# Side-chain recognition of an S1 motif domain by an antibody Fv

The starting design is an antibody Fv that sits with its CDR loops against the strands and loops of the S1 motif domain of polyribonucleotide nucleotidyltransferase from Geobacter sulfurreducens. All structures and outcomes described here are computed; none is measured.

Target sequence: GKLYMGTVKKVMDFGAFVEIFPGTDGLVHISELDTERVKNVTDVLNEGDKVLVKCIGIDKQGKIKLSRK

Starting design: VH: QVQLQESGPGLVKPSETLSLTCTVSGGSMDEEDQAWTWIRQSPGKGLEWIGHIYPSGLTYYNPSLKSRLTISIDTSKTQFSLKLSSVTAADTAIYYCVRAEYMLGPYIWGQGTMVTVSS VL: DIQMTQSPSSLSASVGDRVTITCQASQDISNYLNWYQQKPGKAPKLLIYDATSLQTGVPSRFSGSGSGTDFTFTISSLQPEDIATYFCQHYSQIPRAFGGGTKVEIK

Structure prediction before any mutation:
């Protein structure tokens, strides 16, 4: 539930990887980018962007799940 | 356990449309992070990613095939499909349906179905 | 588009040998690379994901290393059941692409 200022490291079709600490990345899934439906990740985020994100859990592989909502 | 099975005609005439369905059993298609994928394999091109579709309907195609390609999903039937129009001999391949996760394994592959394009 | 160049295209080795296969990406793909095993007549099976992570249930003799553009897949001690073709595959962008494959045989 904590908020982090992260840097968009890589944009994918399914979302964006965001570095929240050096060496620590989380994923903002496309469904978590905005309260409104997002068609393409690049419509709202680009590599290098600074974004405020919230940790909403851990996925099946132990990777950090992030939300921008 | 989730299983994927390809179905459709094994022989398609040149210039016609190749149509395949993947039926998913032992699971659902509700997870937004799962990409329902078509991949084909031929002696000439090896493994080739065709495209994938998310449960939301969001679809991505290999640019090399995009003009001839439609991928569709029906989550209520737990099925997704491939249509490739105007086929030629170059489209002869084993076609696999695959459940892929955005950054994760395991990818779950169907057994594959051979499609031959011939007169 | 990102091309994956895989080497060698084939190799032959004895049981117990260390086997090394390489893939080179035409541009930086970070660690967004998977390795697959395909036995004759079967669908490919994921062995290594994210360049270095061993998929659940895969024997520890399989490993992967590298990042950026240069990646290595290793079988530490080749077993008879490892006869297969091995492929790398990136997911760094659309379209996804596979390497040309490496056919591994036992002498």
């Amino acid at each position: 539930g904590k908020l982090y200022m992260g840097t968009v490291k890589k944009v994918m079709d399914f979302g964006a990887f965001v570095e929240i600490f050096p060496g620590t990345d989380g994923l903002v899934h496309i469904s978590e980018l905005d309260t409104e439906r997002v068609k393409n990740v690049t419509d709202v985020l680009n590599e290098g962007d600074k974004v405020l994100v919230k940790c909403i859990g851990i996925d099946k592989q132990g990777k950090i799940k992030l939300s921008r909502k | 356990q989730v299983q994927l099975q390809e179905s459709g005609p094994g022989l398609v005439k040149p210039s016609e449309t190749l149509s395949l369905t993947c039926t998913v059993s032992g699971g659902s298609m509700d997870e937004e992070d799962q990409a329902w994928t078509w991949i084909r394999q031929s002696p000439g091109k090896g493994l080739e990613w065709i495209g994938h579709i998310y449960p939301s309907g969001l679809t991505y195609y290999n640019p090399s095939l995009k003009s001839r390609l439609t991928i569709s999903i029906d989550t209520s039937k737990t099925q997704f499909s491939l249509k490739l129009s105007s086929v030629t001999a170059a489209d002869t391949a084993i076609y696999y349906c695959v459940r892929a996760e955005y950054m994760l394994g395991p990818y779950i592959w169907g057994q594959g179905t051979m499609v031959t394009v011939s007169s | 588009d990102i091309q994956m160049t895989q080497s060698p295209s084939s190799l032959s080795a004895s049981v117990g040998d260390r086997v090394t296969i390489t893939c080179q990406a035409s541009q930086d793909i970070s660690n967004y690379l998977n390795w697959y095993q395909q036995k004759p007549g079967k669908a490919p099976k994921l062995l290594i994901y994210d360049a270095t992570s061993l998929q659940t249930g895969v024997p520890s003799r399989f490993s992967g290393s590298g990042s950026g553009t240069d990646f290595t897949f290793t079988i530490s001690s080749l077993q008879p059941e490892d006869i297969a073709t091995y492929f790398c595959q990136h997911y760094s962008q659309i379209p996804r692409a596979f390497g040309g494959g490496t056919k591994v045989e036992i002498k």

Heavy- and light-chain residues carry the prefixes H: and L:, and unprefixed residues belong to the target. Numbering is sequential along each chain and follows no antibody scheme.

CDR-H2 and CDR-L3 converge on the loop bearing Asp13 and Phe14. CDR-H3 reaches from Phe14, Phe17 and Leu27 to the stretch between Asp59 and Lys63, while CDR-H1 meets His29 and CDR-L1 lies over Lys10, Met12 and Phe17. Each design is built from and compared with the current lead, initially this Fv.

## 1. H:Leu104Ile/L:Ile94Gly

With H:Leu104Ile/L:Ile94Gly, predicted affinity is diminished versus the current lead. H:Leu104 in CDR-H3 rests against Gln61, and L:Ile94 in CDR-L3 against Asp13. Isoleucine brings branching nearer the backbone, and glycine removes a side chain. Either could loosen the fit, but the variant has no reliable pose to examine.

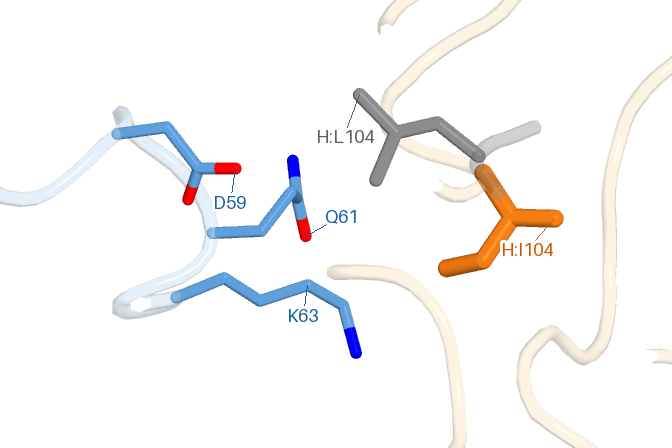
H:Leu104Ile near Asp59, Gln61 and Lys63, with the old side chain gray, the new one orange and target residues blue. These views use one predicted model apiece and draw its polar contacts as dashes; some don't hold up in repeat predictions, and the text doesn't count them.

## 2. H:Asp33Ile/H:Tyr54Leu

The H:Asp33Ile/H:Tyr54Leu variant is predicted to be a worse binder than the current lead. H:Asp33 in CDR-H1 lies against His29, while H:Tyr54 in CDR-H2 hydrogen-bonds to Asp13 and contacts Phe14. Neither aliphatic replacement offers a side-chain hydrogen bond, a possible cost on this polar surface, although the resulting placement is uncertain.

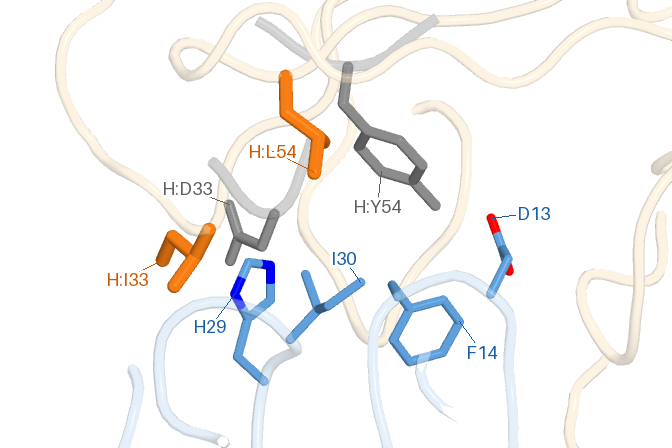
H:Asp33Ile/H:Tyr54Leu with Asp13, Phe14, His29 and Ile30.

## 3. L:Ile94Tyr/L:Arg96His

It would seem that L:Ile94Tyr/L:Arg96His leaves predicted affinity lower. Both CDR-L3 residues meet Asp13, the isoleucine through packing and the arginine through a salt bridge. Histidine is shorter and mostly neutral, and tyrosine may crowd the loop. Without a trustworthy model of the complex, these explanations cannot be separated.

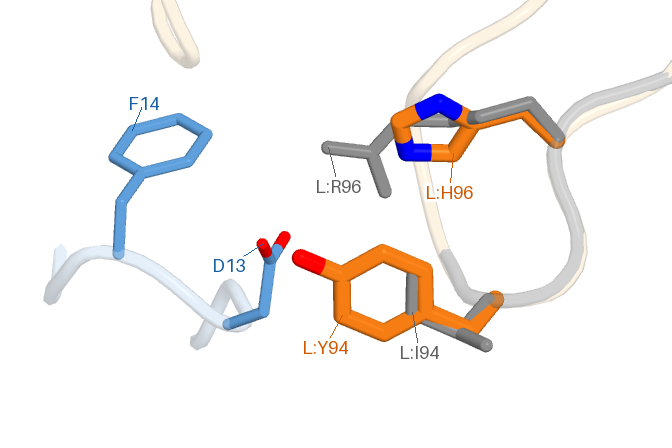
L:Ile94Tyr/L:Arg96His laid onto the earlier design's pose, beside Asp13 and Phe14.

## 4. H:His52Pro

For H:His52Pro, computed affinity falls below that of the current lead. The CDR-H2 histidine hydrogen-bonds to Asp13. Proline cannot donate that bond and also constrains the backbone, so either the lost contact or a distorted loop may be responsible. The variant's position on the target is unresolved.

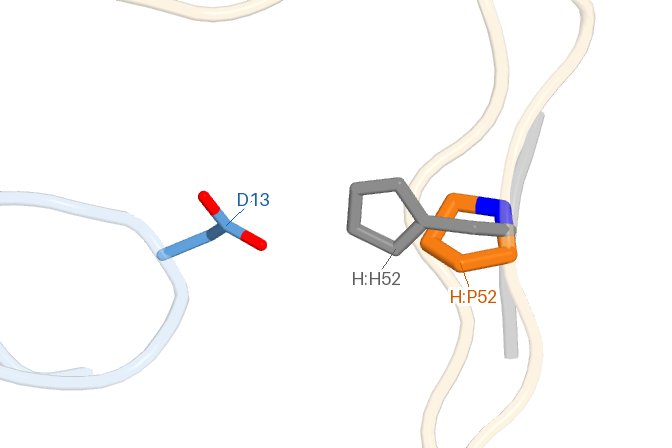
H:His52Pro laid onto the earlier design's pose, beside Asp13.

## 5. H:Tyr60Arg/H:Tyr102Met/H:Tyr107Asp

Against this target, H:Tyr60Arg/H:Tyr102Met/H:Tyr107Asp is modelled as a better binder and becomes the current lead. In CDR-H2, H:Arg60 keeps the tyrosine's hydrogen bond to the Asp13 backbone and adds one to the Lys39 backbone. In CDR-H3, H:Met102 retains Leu27 and exchanges contact with Phe14 and a hydrogen bond to Asp59 for packing against His29. Position H:107 has no persistent target contact before or after.

Elsewhere, H:Asp33 gains a salt bridge with Lys65, H:Tyr54 meets His29 and H:Leu58 meets Ile30. Hydrogen bonds disappear from H:Glu32 to His29, and from H:His52 and H:Tyr54 to Asp13. The long, flexible replacements may let the heavy chain reseat, but no single mutation can be credited.

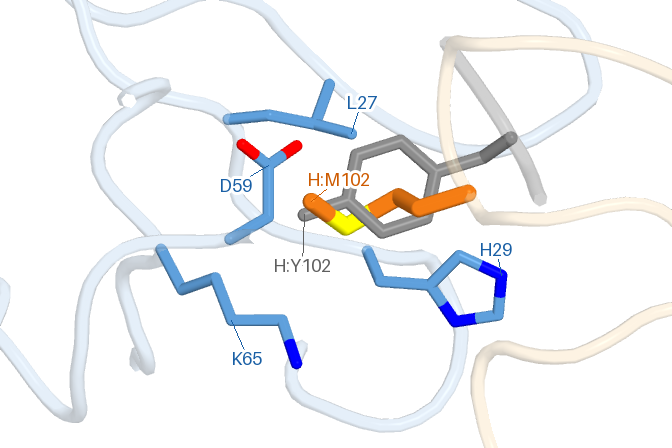
H:Tyr102Met with Leu27, His29, Asp59 and Lys65, the old binder laid onto the new pose.

## 6. H:Asp33Trp/L:Arg96Leu

H:Asp33Trp/L:Arg96Leu appears to leave predicted affinity far lower. H:Asp33, lying against His29, pairs with Lys65, and L:Arg96 pairs with Asp13. Neutral replacements can form neither salt bridge, and tryptophan adds considerable bulk. These changes plausibly account for the decline, though no dependable binding arrangement emerges.

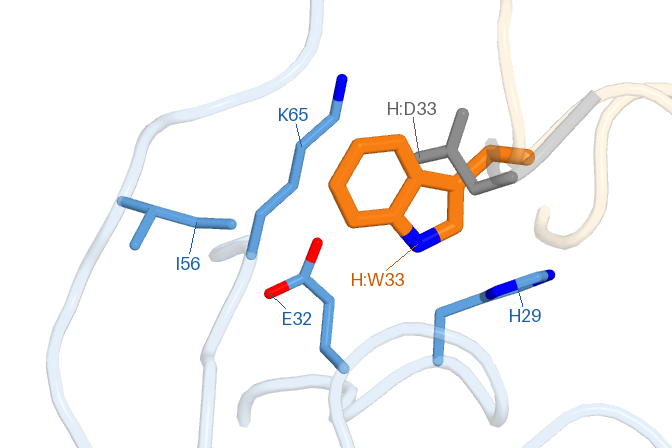
H:Asp33Trp with target residues His29, Glu32, Ile56 and Lys65.

## 7. L:Ser92Glu/L:Gln93Arg

With L:Ser92Glu/L:Gln93Arg, predicted affinity improves, and both CDR-L3 mutations are carried forward. In the preceding lead, L:Ser92 only grazes Met12, whereas glutamate has the reach and charge to form a salt bridge with Lys10. L:Arg93, like the glutamine before it, merely brushes Asp13. The new ion pair is the likelier explanation, but it is not tested alone.

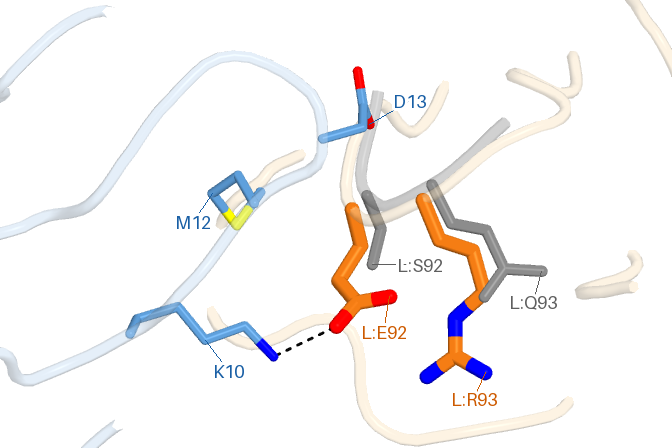
L:Ser92Glu/L:Gln93Arg with Lys10, Met12 and Asp13.

## 8. L:Tyr91Asn/L:Arg93Leu

The L:Tyr91Asn/L:Arg93Leu variant is expected to be a much worse binder than the current lead. L:Tyr91 in CDR-L3 lies against Phe14, and a small polar amide is a poor substitute for its ring. Leucine also removes a positive charge at the edge of Asp13. The variant cannot be placed with confidence, so each mutation's share is unknown.

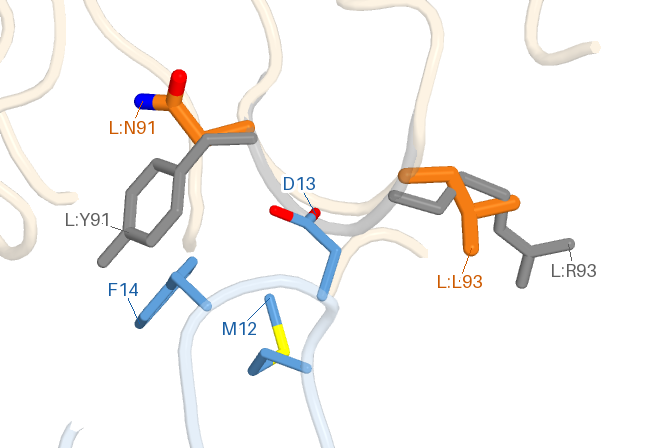
L:Tyr91Asn/L:Arg93Leu with Met12, Asp13 and Phe14.

## 9. H:Arg60Phe/L:Arg96Leu

It would seem that H:Arg60Phe/L:Arg96Leu lowers predicted affinity sharply. Phenylalanine cannot reproduce the hydrogen bonds from H:Arg60 to the backbone of Asp13 and Lys39, nor can leucine pair with the Asp13 carboxylate. No convincing pose results. Both designs containing L:Arg96Leu suffer large losses, which implicates that salt bridge without isolating it.

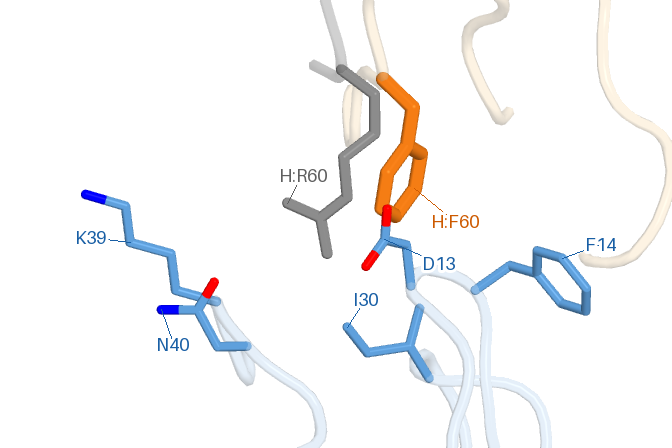
H:Arg60Phe with Asp13, Phe14, Ile30, Lys39 and Asn40.

## 10. L:Tyr91Pro

For L:Tyr91Pro, computed affinity is greatly diminished versus the current lead. The mutation removes the aromatic partner of Phe14 and leaves the binding geometry uncertain. Proline may also bend CDR-L3, but the similar result in design 8 suggests that the ring itself matters.

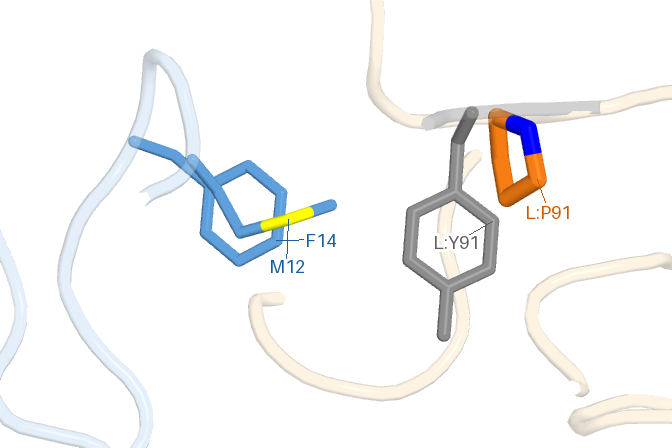
L:Tyr91Pro laid onto the earlier design's pose, beside Met12 and Phe14.

## 11. H:Gly105Tyr

The H:Gly105Tyr variant is a better predicted binder and takes over as the current lead. Glycine makes no lasting target contact, whereas tyrosine lies against Gln61. H:Leu104 moves from Gln61 to Phe14, H:Met102 reaches Asp59, and H:Asp107 forms a salt bridge with Lys60. The ring therefore seems both to add contact surface and to reposition its CDR-H3 neighbours.

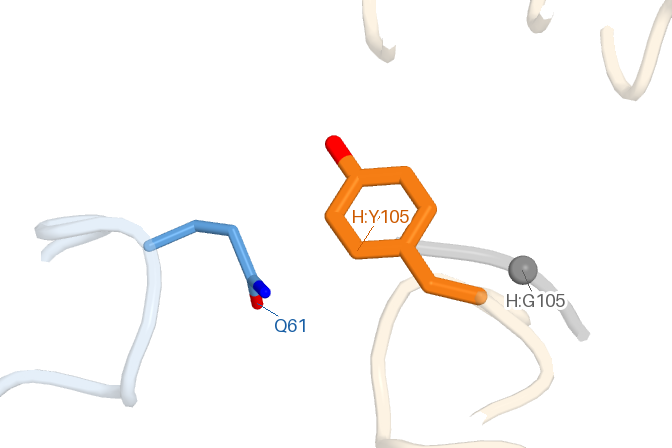
H:Gly105Tyr beside Gln61.

## 12. H:Gly57Leu/H:Leu104His

H:Gly57Leu/H:Leu104His appears to leave modelled affinity lower. Position H:57 in CDR-H2 only skims Arg37 with either residue. H:His104 still contacts Phe14, but H:Met103 loses its packing against Lys63. A polar imidazole may suit Phe14 less well than leucine, or replacing the glycine may strain CDR-H2.

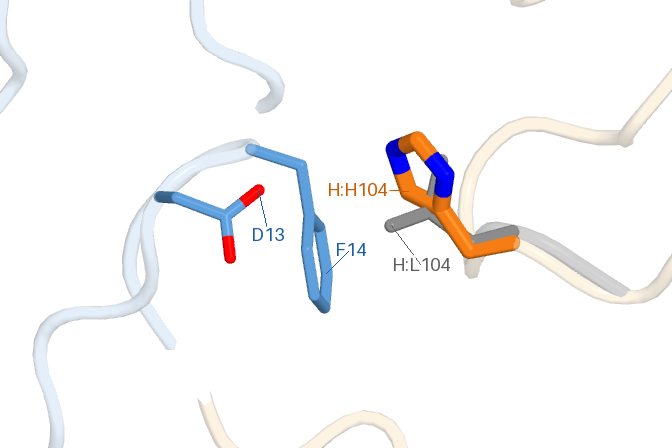
H:Leu104His with Asp13 and Phe14.

## 13. L:Tyr32His

With L:Tyr32His, predicted affinity declines from that of the current lead. The CDR-L1 tyrosine spans Lys10, Met12 and Phe17, while histidine keeps Lys10 and Met12 but loses Phe17. Covering this largely nonpolar strand surface probably requires the larger ring.

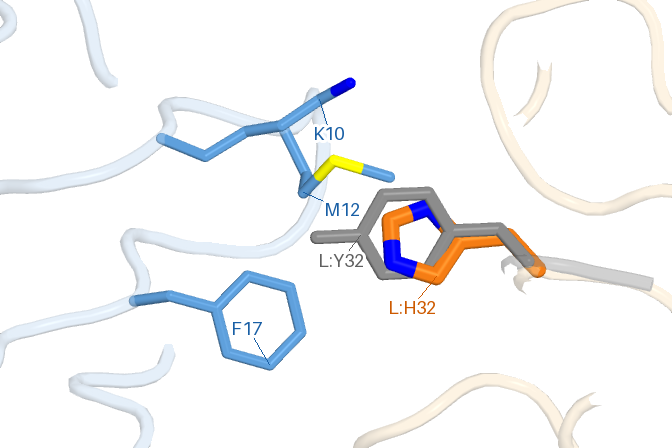
L:Tyr32His with Lys10, Met12 and Phe17.

## 14. H:Leu104Pro

Against the target, H:Leu104Pro is computed to be a better binder, and it is retained. Proline lies against Phe14 just as leucine does, so the contacts do not explain the gain. Its nonpolar ring may hold CDR-H3 in a suitable shape, a constraint that neither isoleucine nor histidine supplies.

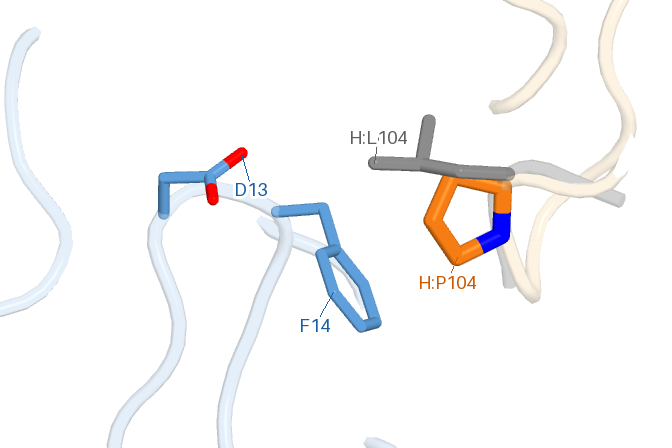
H:Leu104Pro with Asp13 and Phe14.

## 15. L:Tyr49Arg

It would seem that L:Tyr49Arg leaves predicted affinity about where it was, and the current lead stands. This framework position lies against Gln61 with either side chain, although the hydrogen bond from L:Gln55 to Gln61 is lost. Arginine's long chain and flat guanidinium may offer a surface comparable to tyrosine's.

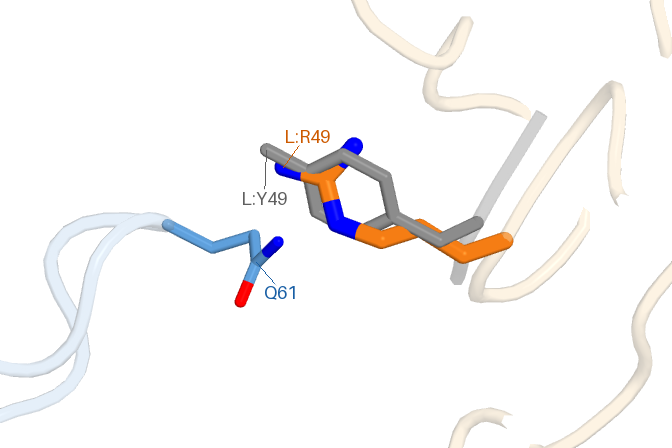
L:Tyr49Arg beside Gln61.

## 16. H:Pro106Leu/L:Gln55Glu

For H:Pro106Leu/L:Gln55Glu, predicted affinity is improved, and the pair enters the current lead. Neither residue at H:106 in CDR-H3 engages the target consistently, and L:Glu55 in CDR-L2 preserves the hydrogen bond to Gln61. The contacts thus reveal no clear cause. A carboxylate may accept that bond more strongly, or leucine may relax the loop.

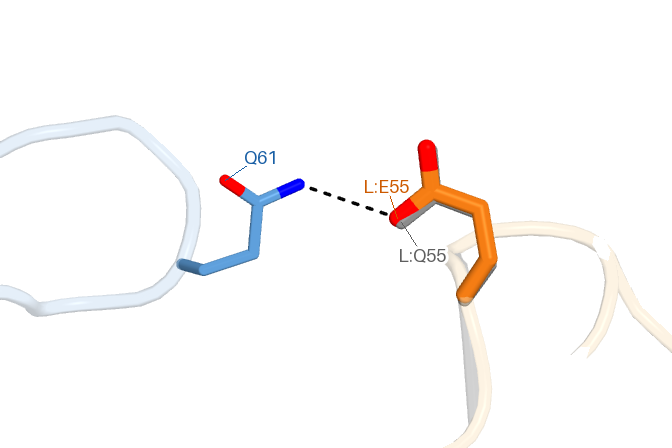
L:Gln55Glu beside Gln61.

## 17. H:Asp33Ser/L:Tyr32Asp

The H:Asp33Ser/L:Tyr32Asp variant is modelled as a far worse binder than the current lead. H:Ser33 keeps the aspartate's packing and backbone hydrogen bond with His29 but loses the Lys65 salt bridge. L:Asp32 gives up Met12 and Phe17 for a salt bridge with Lys10, while L:Tyr91 picks up Met12. The new contacts apparently cannot offset the combined losses, perhaps because L:Glu92 already serves Lys10.

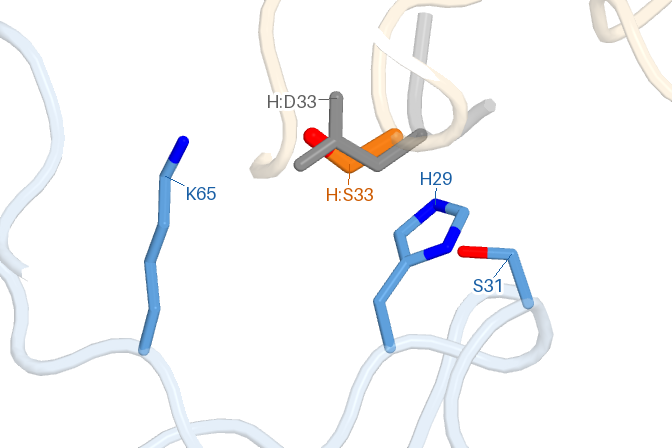
H:Asp33Ser with His29, Ser31 and Lys65.

## 18. H:Leu58Trp

H:Leu58Trp appears to leave predicted affinity lower. Both side chains at this CDR-H2 position contact Ile30, Arg37 and Lys39. With tryptophan, H:Tyr54 gains a hydrogen bond to His29, but H:Asp33 loses its backbone bond to that residue and H:Ser56 no longer rests against Arg37. The bulky indole probably displaces its neighbours.

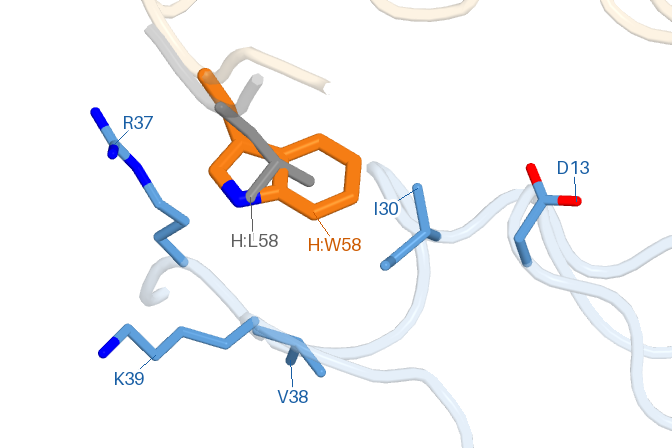
H:Leu58Trp with Asp13, Ile30, Arg37, Val38 and Lys39.

## What the target asks of a binder

The best design overall is design 16, which has a confidently modelled interface and is predicted to bind far better than the starting Fv. It carries H:Tyr60Arg/H:Tyr102Met/H:Leu104Pro/H:Gly105Tyr/H:Tyr107Asp together with H:Pro106Leu and L:Gln55Glu/L:Ser92Glu/L:Gln93Arg.

Final design: VH: QVQLQESGPGLVKPSETLSLTCTVSGGSMDEEDQAWTWIRQSPGKGLEWIGHIYPSGLTRYNPSLKSRLTISIDTSKTQFSLKLSSVTAADTAIYYCVRAEMMPYLDIWGQGTMVTVSS VL: DIQMTQSPSSLSASVGDRVTITCQASQDISNYLNWYQQKPGKAPKLLIYDATSLETGVPSRFSGSGSGTDFTFTISSLQPEDIATYFCQHYERIPRAFGGGTKVEIK

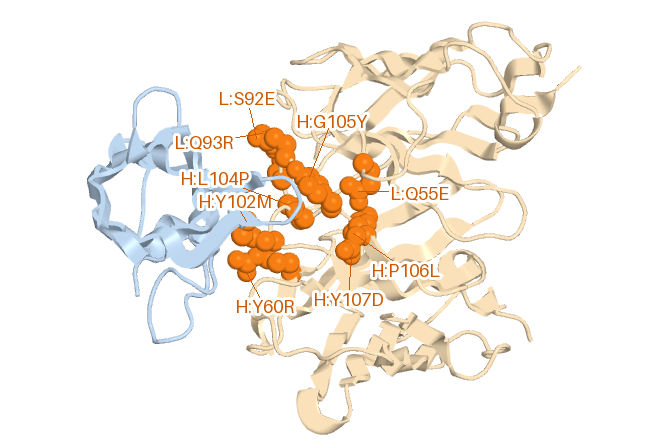
The whole final complex, with the target pale blue, the binder pale orange and side chains that differ from the start as orange spheres.

The predictions favor aromatic and nonpolar cover for the target's hydrophobic surface: L:Tyr32 over Met12 and Phe17, L:Tyr91 and H:Pro104 against Phe14, and flexible methionines at H:102 and H:103 across Leu27, His29, Phe17 and Lys63. H:Tyr105 extends the interface to Gln61, and H:Leu58 suits the loops around Ile30 and Arg37.

Around this core they favor complementary charge. L:Arg96 meets Asp13, H:Asp33 meets Lys65, L:Glu92 meets Lys10, and H:Glu101 and H:Asp107 meet Lys60, although H:Arg99 remains close to that lysine's like charge. H:Arg60 donates a hydrogen bond to the Lys39 backbone, and L:Glu55 accepts one from Gln61. Support for these polar positions comes from modelled contacts and combined mutations, so their individual contributions are less certain.

The predictions argue against shrinking the rings at L:32 and L:91, removing the charges at H:33 and L:96, or enlarging H:58 to tryptophan. Proline is favored only selectively, helping at H:104 but costing predicted affinity at H:52 and L:91, where it replaces a hydrogen-bonding or aromatic partner of the target.